The target is the protein with UniProt accession A3DCH1.

Target sequence: NDLLYERTFDEGLCFPWHTCEDSGGKCDFAVVDVPGEPGNKAFRLTVIDKGQNKWSVQMRHRGITLEQGHTYTVRFTIWSDKSCRVYAKIGQMGEPYTEYWNNNWNPFNLTPGQKLTVEQNFTMNYPTDDTCEFTFHLGGELAAGTPYYVYLDDVSLYDP

Starting nanobody sequence: QLQLVESGGGLVQPGGSLRLSCEASGFTFSSYAMGWYRQAPGKQRELVAFISSGGSTNYADSVKGRFTISRDNAKNTVYLQMNSLRPEDTAIYYCAKDRGTPWGSLDYWGKGTPVTVSS

Every structure and outcome here is a computed prediction, and none rests on measurement.

The first design makes T101H/L106E in the binder's CDR3, where neither old residue has a reliable target contact. The variant's predicted affinity stays as poor as that of the start. With an added imidazole and a negative charge, the binder still cannot be placed with confidence, and the starting sequence is retained.

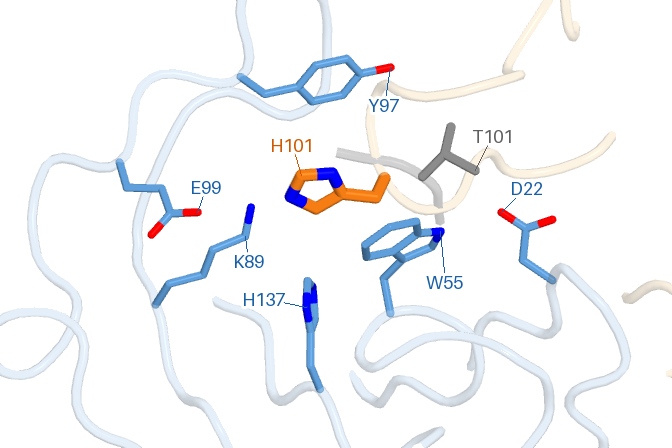
T101H near target Asp22, Trp55 and Tyr97, with the old side chain gray, the new one orange and target residues blue. The close-ups each come from a single predicted structure, whose polar contacts are dashed; the text follows the consensus of the predictions, so the two can differ.

F27R/L106E replaces hydrophobic residues in CDR1 and CDR3, both without assignable partners, with charged ones. Here the mutations leave predicted binding equally poor, and the binding geometry remains uncertain. This design is nevertheless carried forward as the best so far.

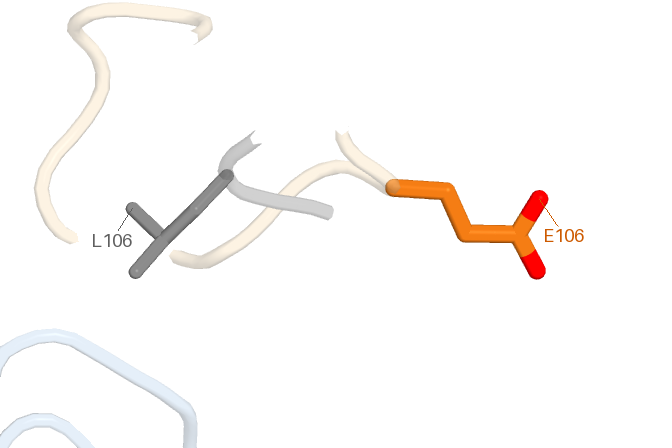
L106E, with the old binder laid onto the new pose and no target residue close enough to draw.

R27F/A96T restores the CDR1 phenylalanine and puts threonine at the base of CDR3; neither Arg27 nor Ala96 has a defined contact. The computed verdict on binding is no change. No dependable complex emerges, and both mutations are dropped.

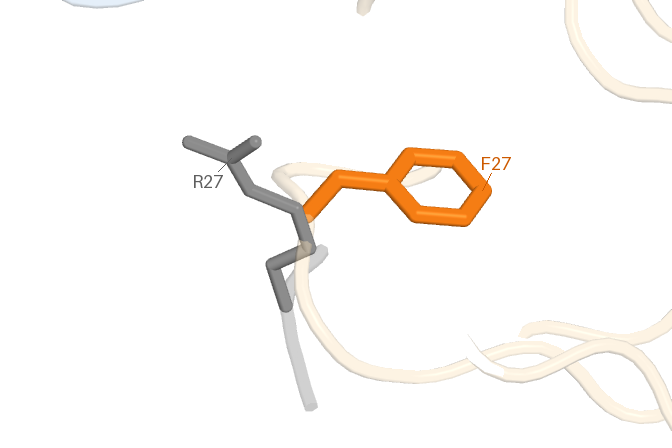
R27F, with the old binder superimposed on the new pose and no target residue within drawing range.

R27F/E106P pairs the same reversal with a proline in CDR3, again at positions with no established partners. The binder ends up, by prediction, binding as poorly as before. Proline restricts a loop's backbone, but no settled orientation follows, and the pair is set aside.

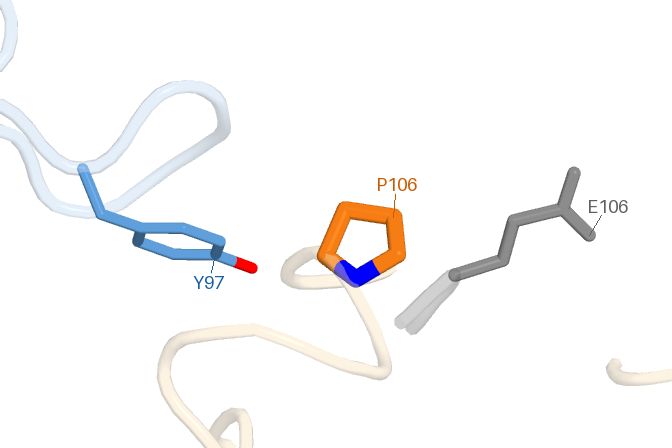
E106P beside target Tyr97.

R27F/A96V combines the reversal with a branched hydrocarbon at binder position 96, still with no known contacts to replace. Its predicted binding is on par with the best design so far. Placement stays unresolved, and neither mutation is kept.

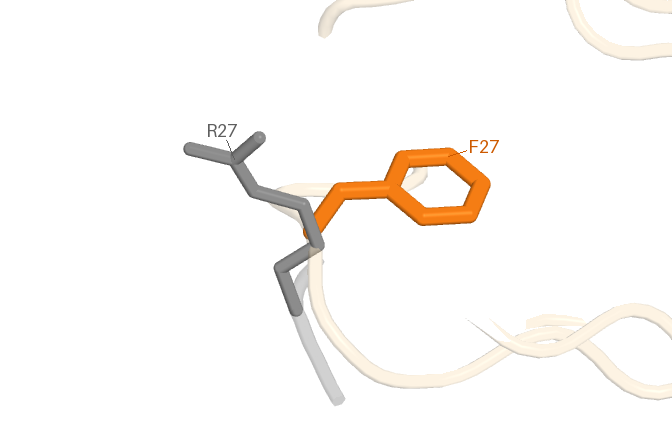
R27F, with the old binder overlaid on the new pose and no target residue near enough to show.

R27F/G35A makes the reversal and adds a methyl group at the end of CDR1, where Gly35 likewise has no defined partner. The variant's expected affinity stays at the same poor level. There is no trustworthy interface to interpret, and F27R/L106E remains the best design so far.

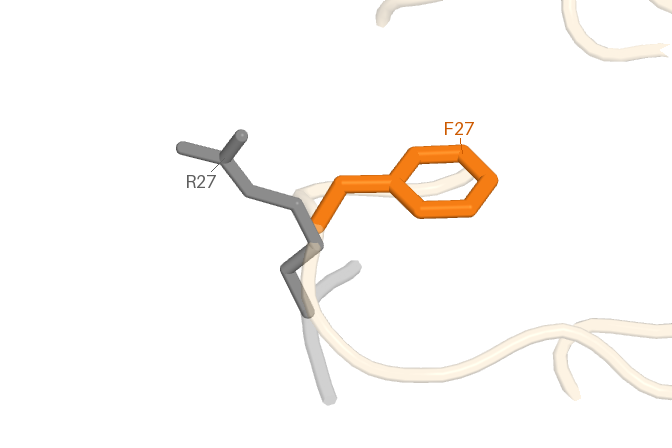
R27F, with the old binder laid onto the new pose and the target too distant to draw.

R27F/G35S/D61Y joins the reversal to a serine in CDR1 and a tyrosine in the framework; none of the old residues has a reliable contact. Here the mutations raise predicted binding, and all three are kept. The binder now takes a definite position, with its Tyr61 against target Leu13, while its Phe27 and Ser35 make no lasting contact. An aromatic ring plausibly suits leucine better than a carboxylate does, although this design does not separate the three mutations.

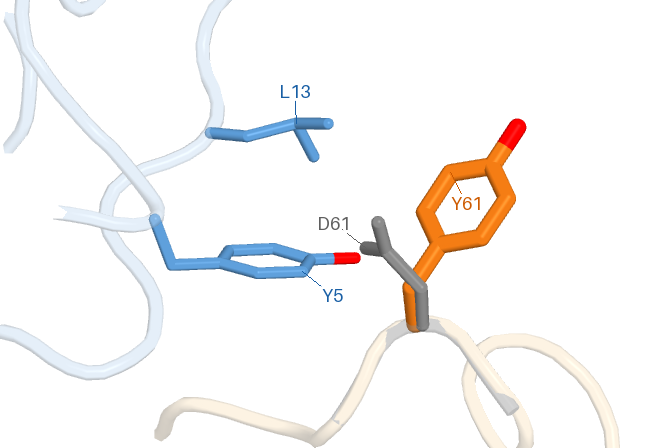
D61Y with target Tyr5 and Leu13.

N58T alters a CDR2 asparagine that lies against target Cys14, Phe15 and Phe29 and hydrogen-bonds to the backbone of target Phe15 and Trp17. The computed verdict is improved binding, and the mutation is carried forward. Binder Thr58 retains the bond to Phe15 and the packing on Phe29. Its shorter list of partners does not explain the gain, though a hydroxyl paired with a methyl group may suit exposed backbone amid aromatic rings.

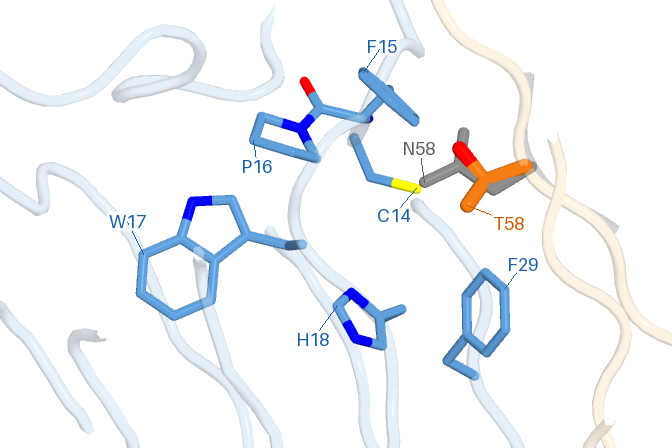
N58T among target Cys14, Phe15, Trp17 and Phe29.

S105I replaces a CDR3 serine that only grazes target Tyr97. The binder ends up binding about as well as before in the prediction. Its Ile105 rests on target Cys20, Asp22 and Gln58 and makes a backbone hydrogen bond to target Arg62, while further contacts appear elsewhere. The cost of covering polar groups with hydrocarbon may offset the extra packing. Serine is retained.

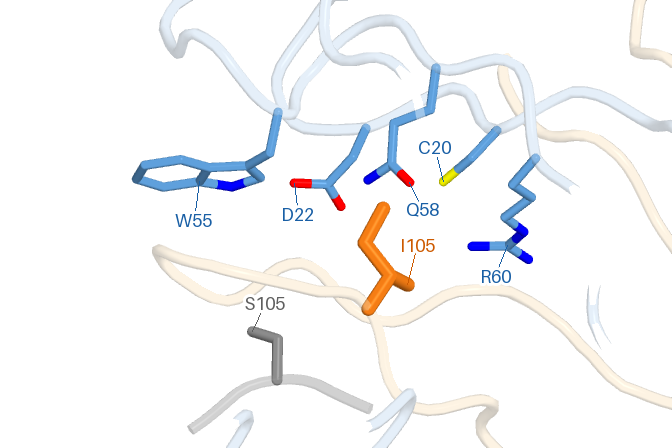
S105I near target Cys20, Asp22 and Gln58, with the old binder laid onto the new pose.

A33S/Y61D/S105E changes three lightly engaged residues: in the best design so far, Ala33 brushes target Glu21, Tyr61 target Tyr5 and Phe15, and Ser105 target Tyr97. This is predicted to be a poorer binder and is discarded. The complex no longer has a dependable geometry. Loss of the ring or a new negative charge near target Asp22 could be responsible, but no single mutation can be blamed.

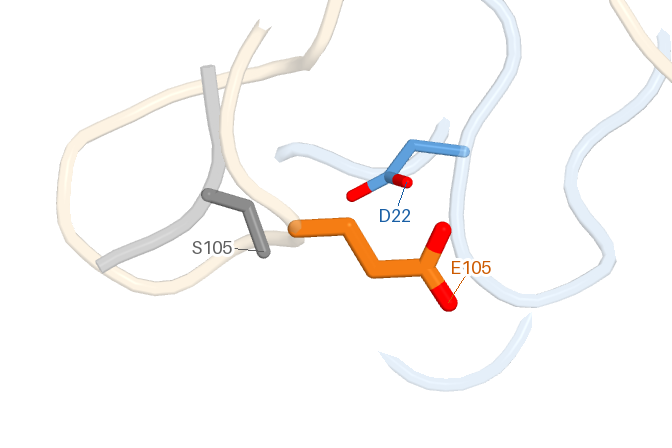
S105E beside target Asp22.

A33S/G54Y enlarges two small residues, CDR1 Ala33 at the edge of target Glu21 and CDR2 Gly54 just within reach of target Asp28. The variant's predicted affinity rises far above that of the best design so far, and both mutations are adopted. Binder Ser33 hydrogen-bonds to Glu21, and Tyr54 covers target Cys27, Asp28 and Ile48. The binder also gains contacts with target Lys26, Arg62 and Asp130, while its Ser53 releases Glu21 and its Leu47 leaves target Phe15. The ring probably fills space that glycine leaves empty, and the hydroxyl offers a donor to a carboxylate, but their shares of the gain are unknown.

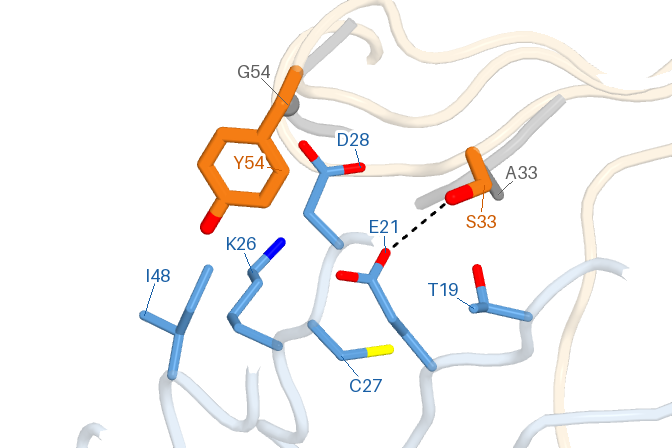
A33S/G54Y with target Glu21, Cys27, Asp28 and Ile48.

Y61D/D107E removes the framework ring, now resting on target Phe15, and lengthens a CDR3 aspartate that has no persistent partner. Here the mutations lower predicted binding and are not kept. Binder Asp61 touches and hydrogen-bonds to target Tyr5, and Glu107 forms salt bridges with target Arg60 and Arg62, but binder Ser33 loses its bond to target Glu21. Charged groups must shed water to pair, so the new links may not repay the lost aromatic packing.

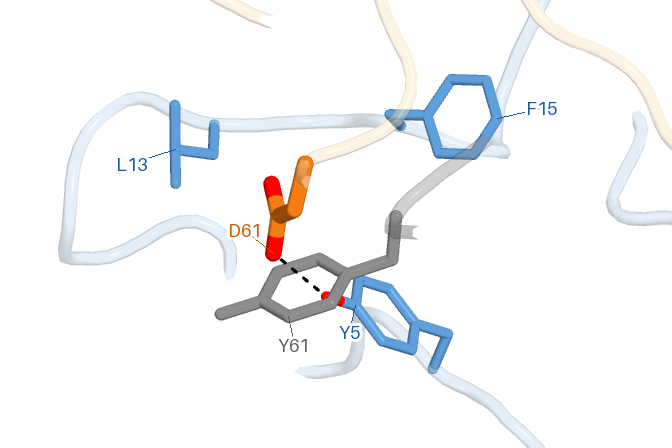
Y61D with target Tyr5, Leu13 and Phe15.

S105T adds a methyl group to a serine that now skims target Arg62, Met93 and Tyr97. The computed verdict is steady binding, and the best design so far stands. Binder Thr105 hydrogen-bonds to target Arg60 and Tyr61 to target Glu6, while binder Gln44 loses target Asp130 and Tyr54 loses target Cys27. Gains and losses appear to cancel.

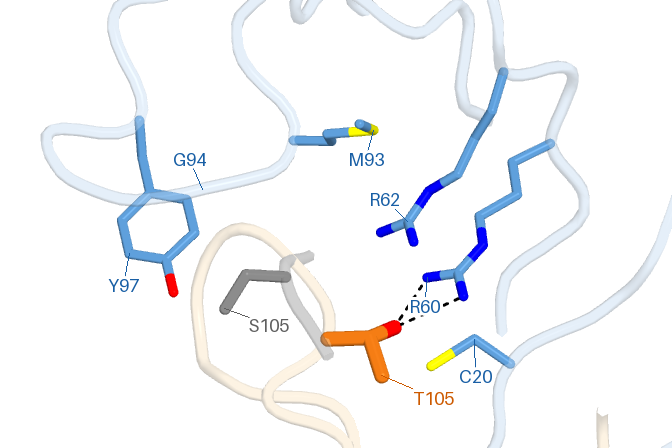
S105T near target Arg60, Arg62, Met93 and Tyr97.

Y61D/S105T changes the same loosely held serine together with the tyrosine on target Phe15. The binder ends up with far worse predicted binding, and the pair is rejected. Its Asp61 again turns to target Tyr5, and its Thr105 engages target Cys20, Asp22, Arg60 and Arg62, while hydrogen bonds are exchanged elsewhere. Since S105T alone is about neutral, the comparison points to Y61D, probably because aspartate cannot replace a ring against Phe15.

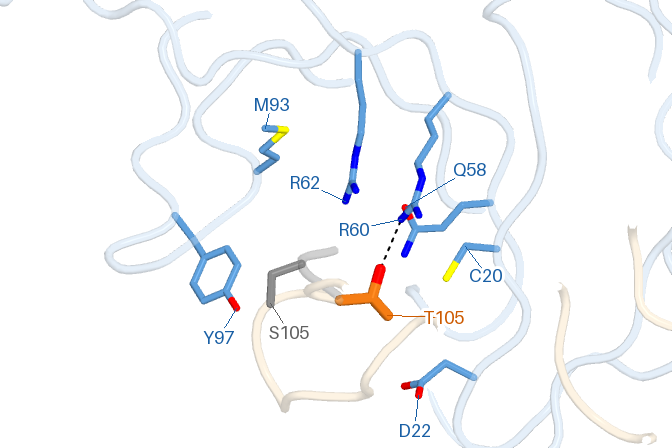
S105T among target Cys20, Asp22, Arg60 and Arg62.

S35G/Y54G/S105T changes Ser35, which has no stable target contact, Tyr54, which covers target Cys27, Asp28 and Ile48, and the lightly engaged Ser105. By prediction this is probably a poorer binder than the best design so far, and it is not adopted. Binder Gly35 remains unengaged, Gly54 scarcely reaches Asp28, and the backbone of Thr105 bonds to target Tyr97. Lost tyrosine packing is the simplest explanation, although an indirect role for Ser35 cannot be excluded.

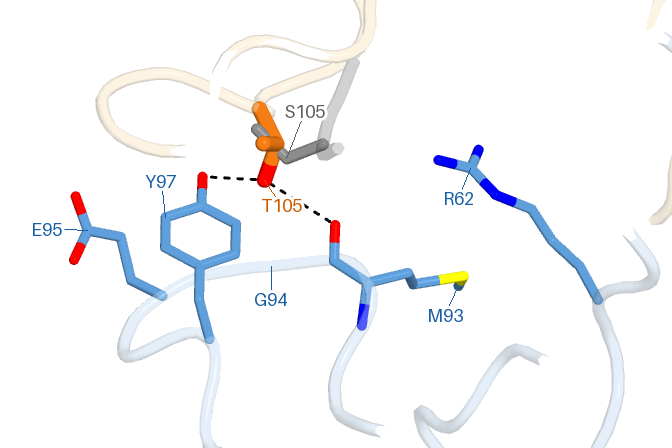
S105T with target Arg62, Met93, Glu95 and Tyr97.

G100S/S105T alters CDR3 at Gly100, whose backbone hydrogen-bonds to target Asp22, and at Ser105, with its glancing contacts to target Arg62, Met93 and Tyr97. The variant's predicted affinity rises above that of the best design so far, and both mutations are kept. Binder Ser100 preserves the backbone bond and adds side-chain bonds to target Asp22 and Ser23. Binder Thr105 lies against Asp22, bonds to target Gln58 and reaches Tyr97 through its backbone. Because S105T alone changes little, the new hydroxyl at position 100 probably supplies the gain, perhaps in cooperation with the threonine.

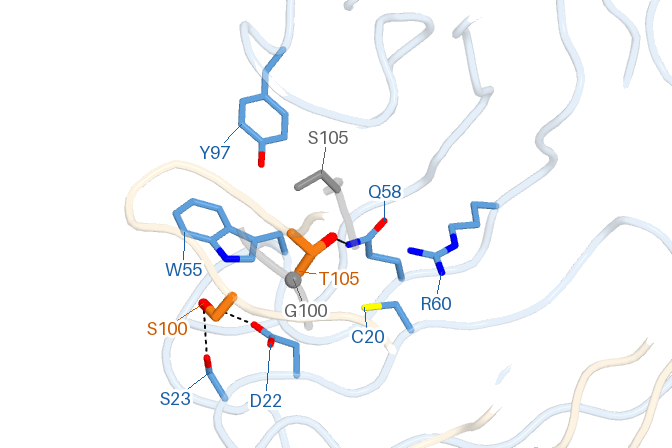
G100S/S105T with target Asp22, Ser23, Gln58 and Tyr97.

This last design is the best overall. It differs from the start by A33S/G35S/G54Y/N58T/D61Y/G100S/S105T/L106E and is predicted to bind far better, through a confidently modelled interface.

Final sequence: QLQLVESGGGLVQPGGSLRLSCEASGFTFSSYSMSWYRQAPGKQRELVAFISSYGSTTYAYSVKGRFTISRDNAKNTVYLQMNSLRPEDTAIYYCAKDRSTPWGTEDYWGKGTPVTVSS

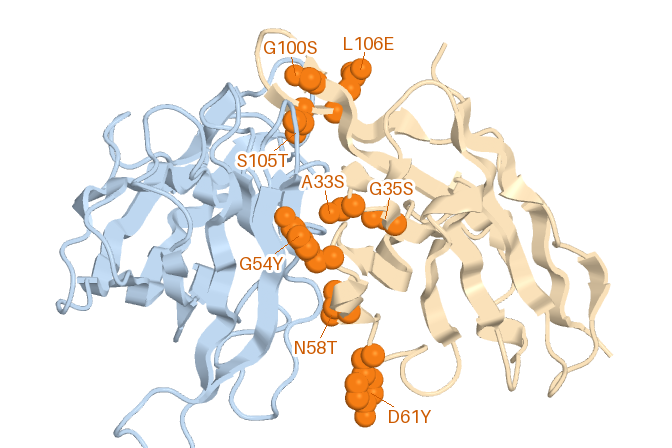
The whole final complex, with the target pale blue, the binder pale orange and side chains that differ from the start as orange spheres.

Against this target, the predictions favor aromatic packing combined with short hydrogen-bonding side chains. Binder Tyr54 covers the target strand from Lys26 to Asp28 along with Ile48, while binder Leu47, Phe50, Thr58 and Ala60 share the target's aromatic surface of Phe15, His18 and Phe29. Threonine is preferred to asparagine at binder position 58. Tyrosine is preferred to aspartate at 61, although it is not among the final design's principal contacts.

The target's acidic residues are best met, in these models, by small hydroxyls: binder Ser33 and Ser53 at Glu21, Ser52 and Ser56 at Asp28, and Ser100 at Asp22. In the binder's CDR3, Asp98 and Asp107 pair with target Arg60 and Arg62 respectively, and Thr101, Trp103 and Thr105 hold target Tyr97.

The predictions argue against aspartate at binder position 61 and, less firmly, glycine at 54. They also give no reason to pursue contacts for their own sake, since isoleucine at 105 adds several without improving expected binding.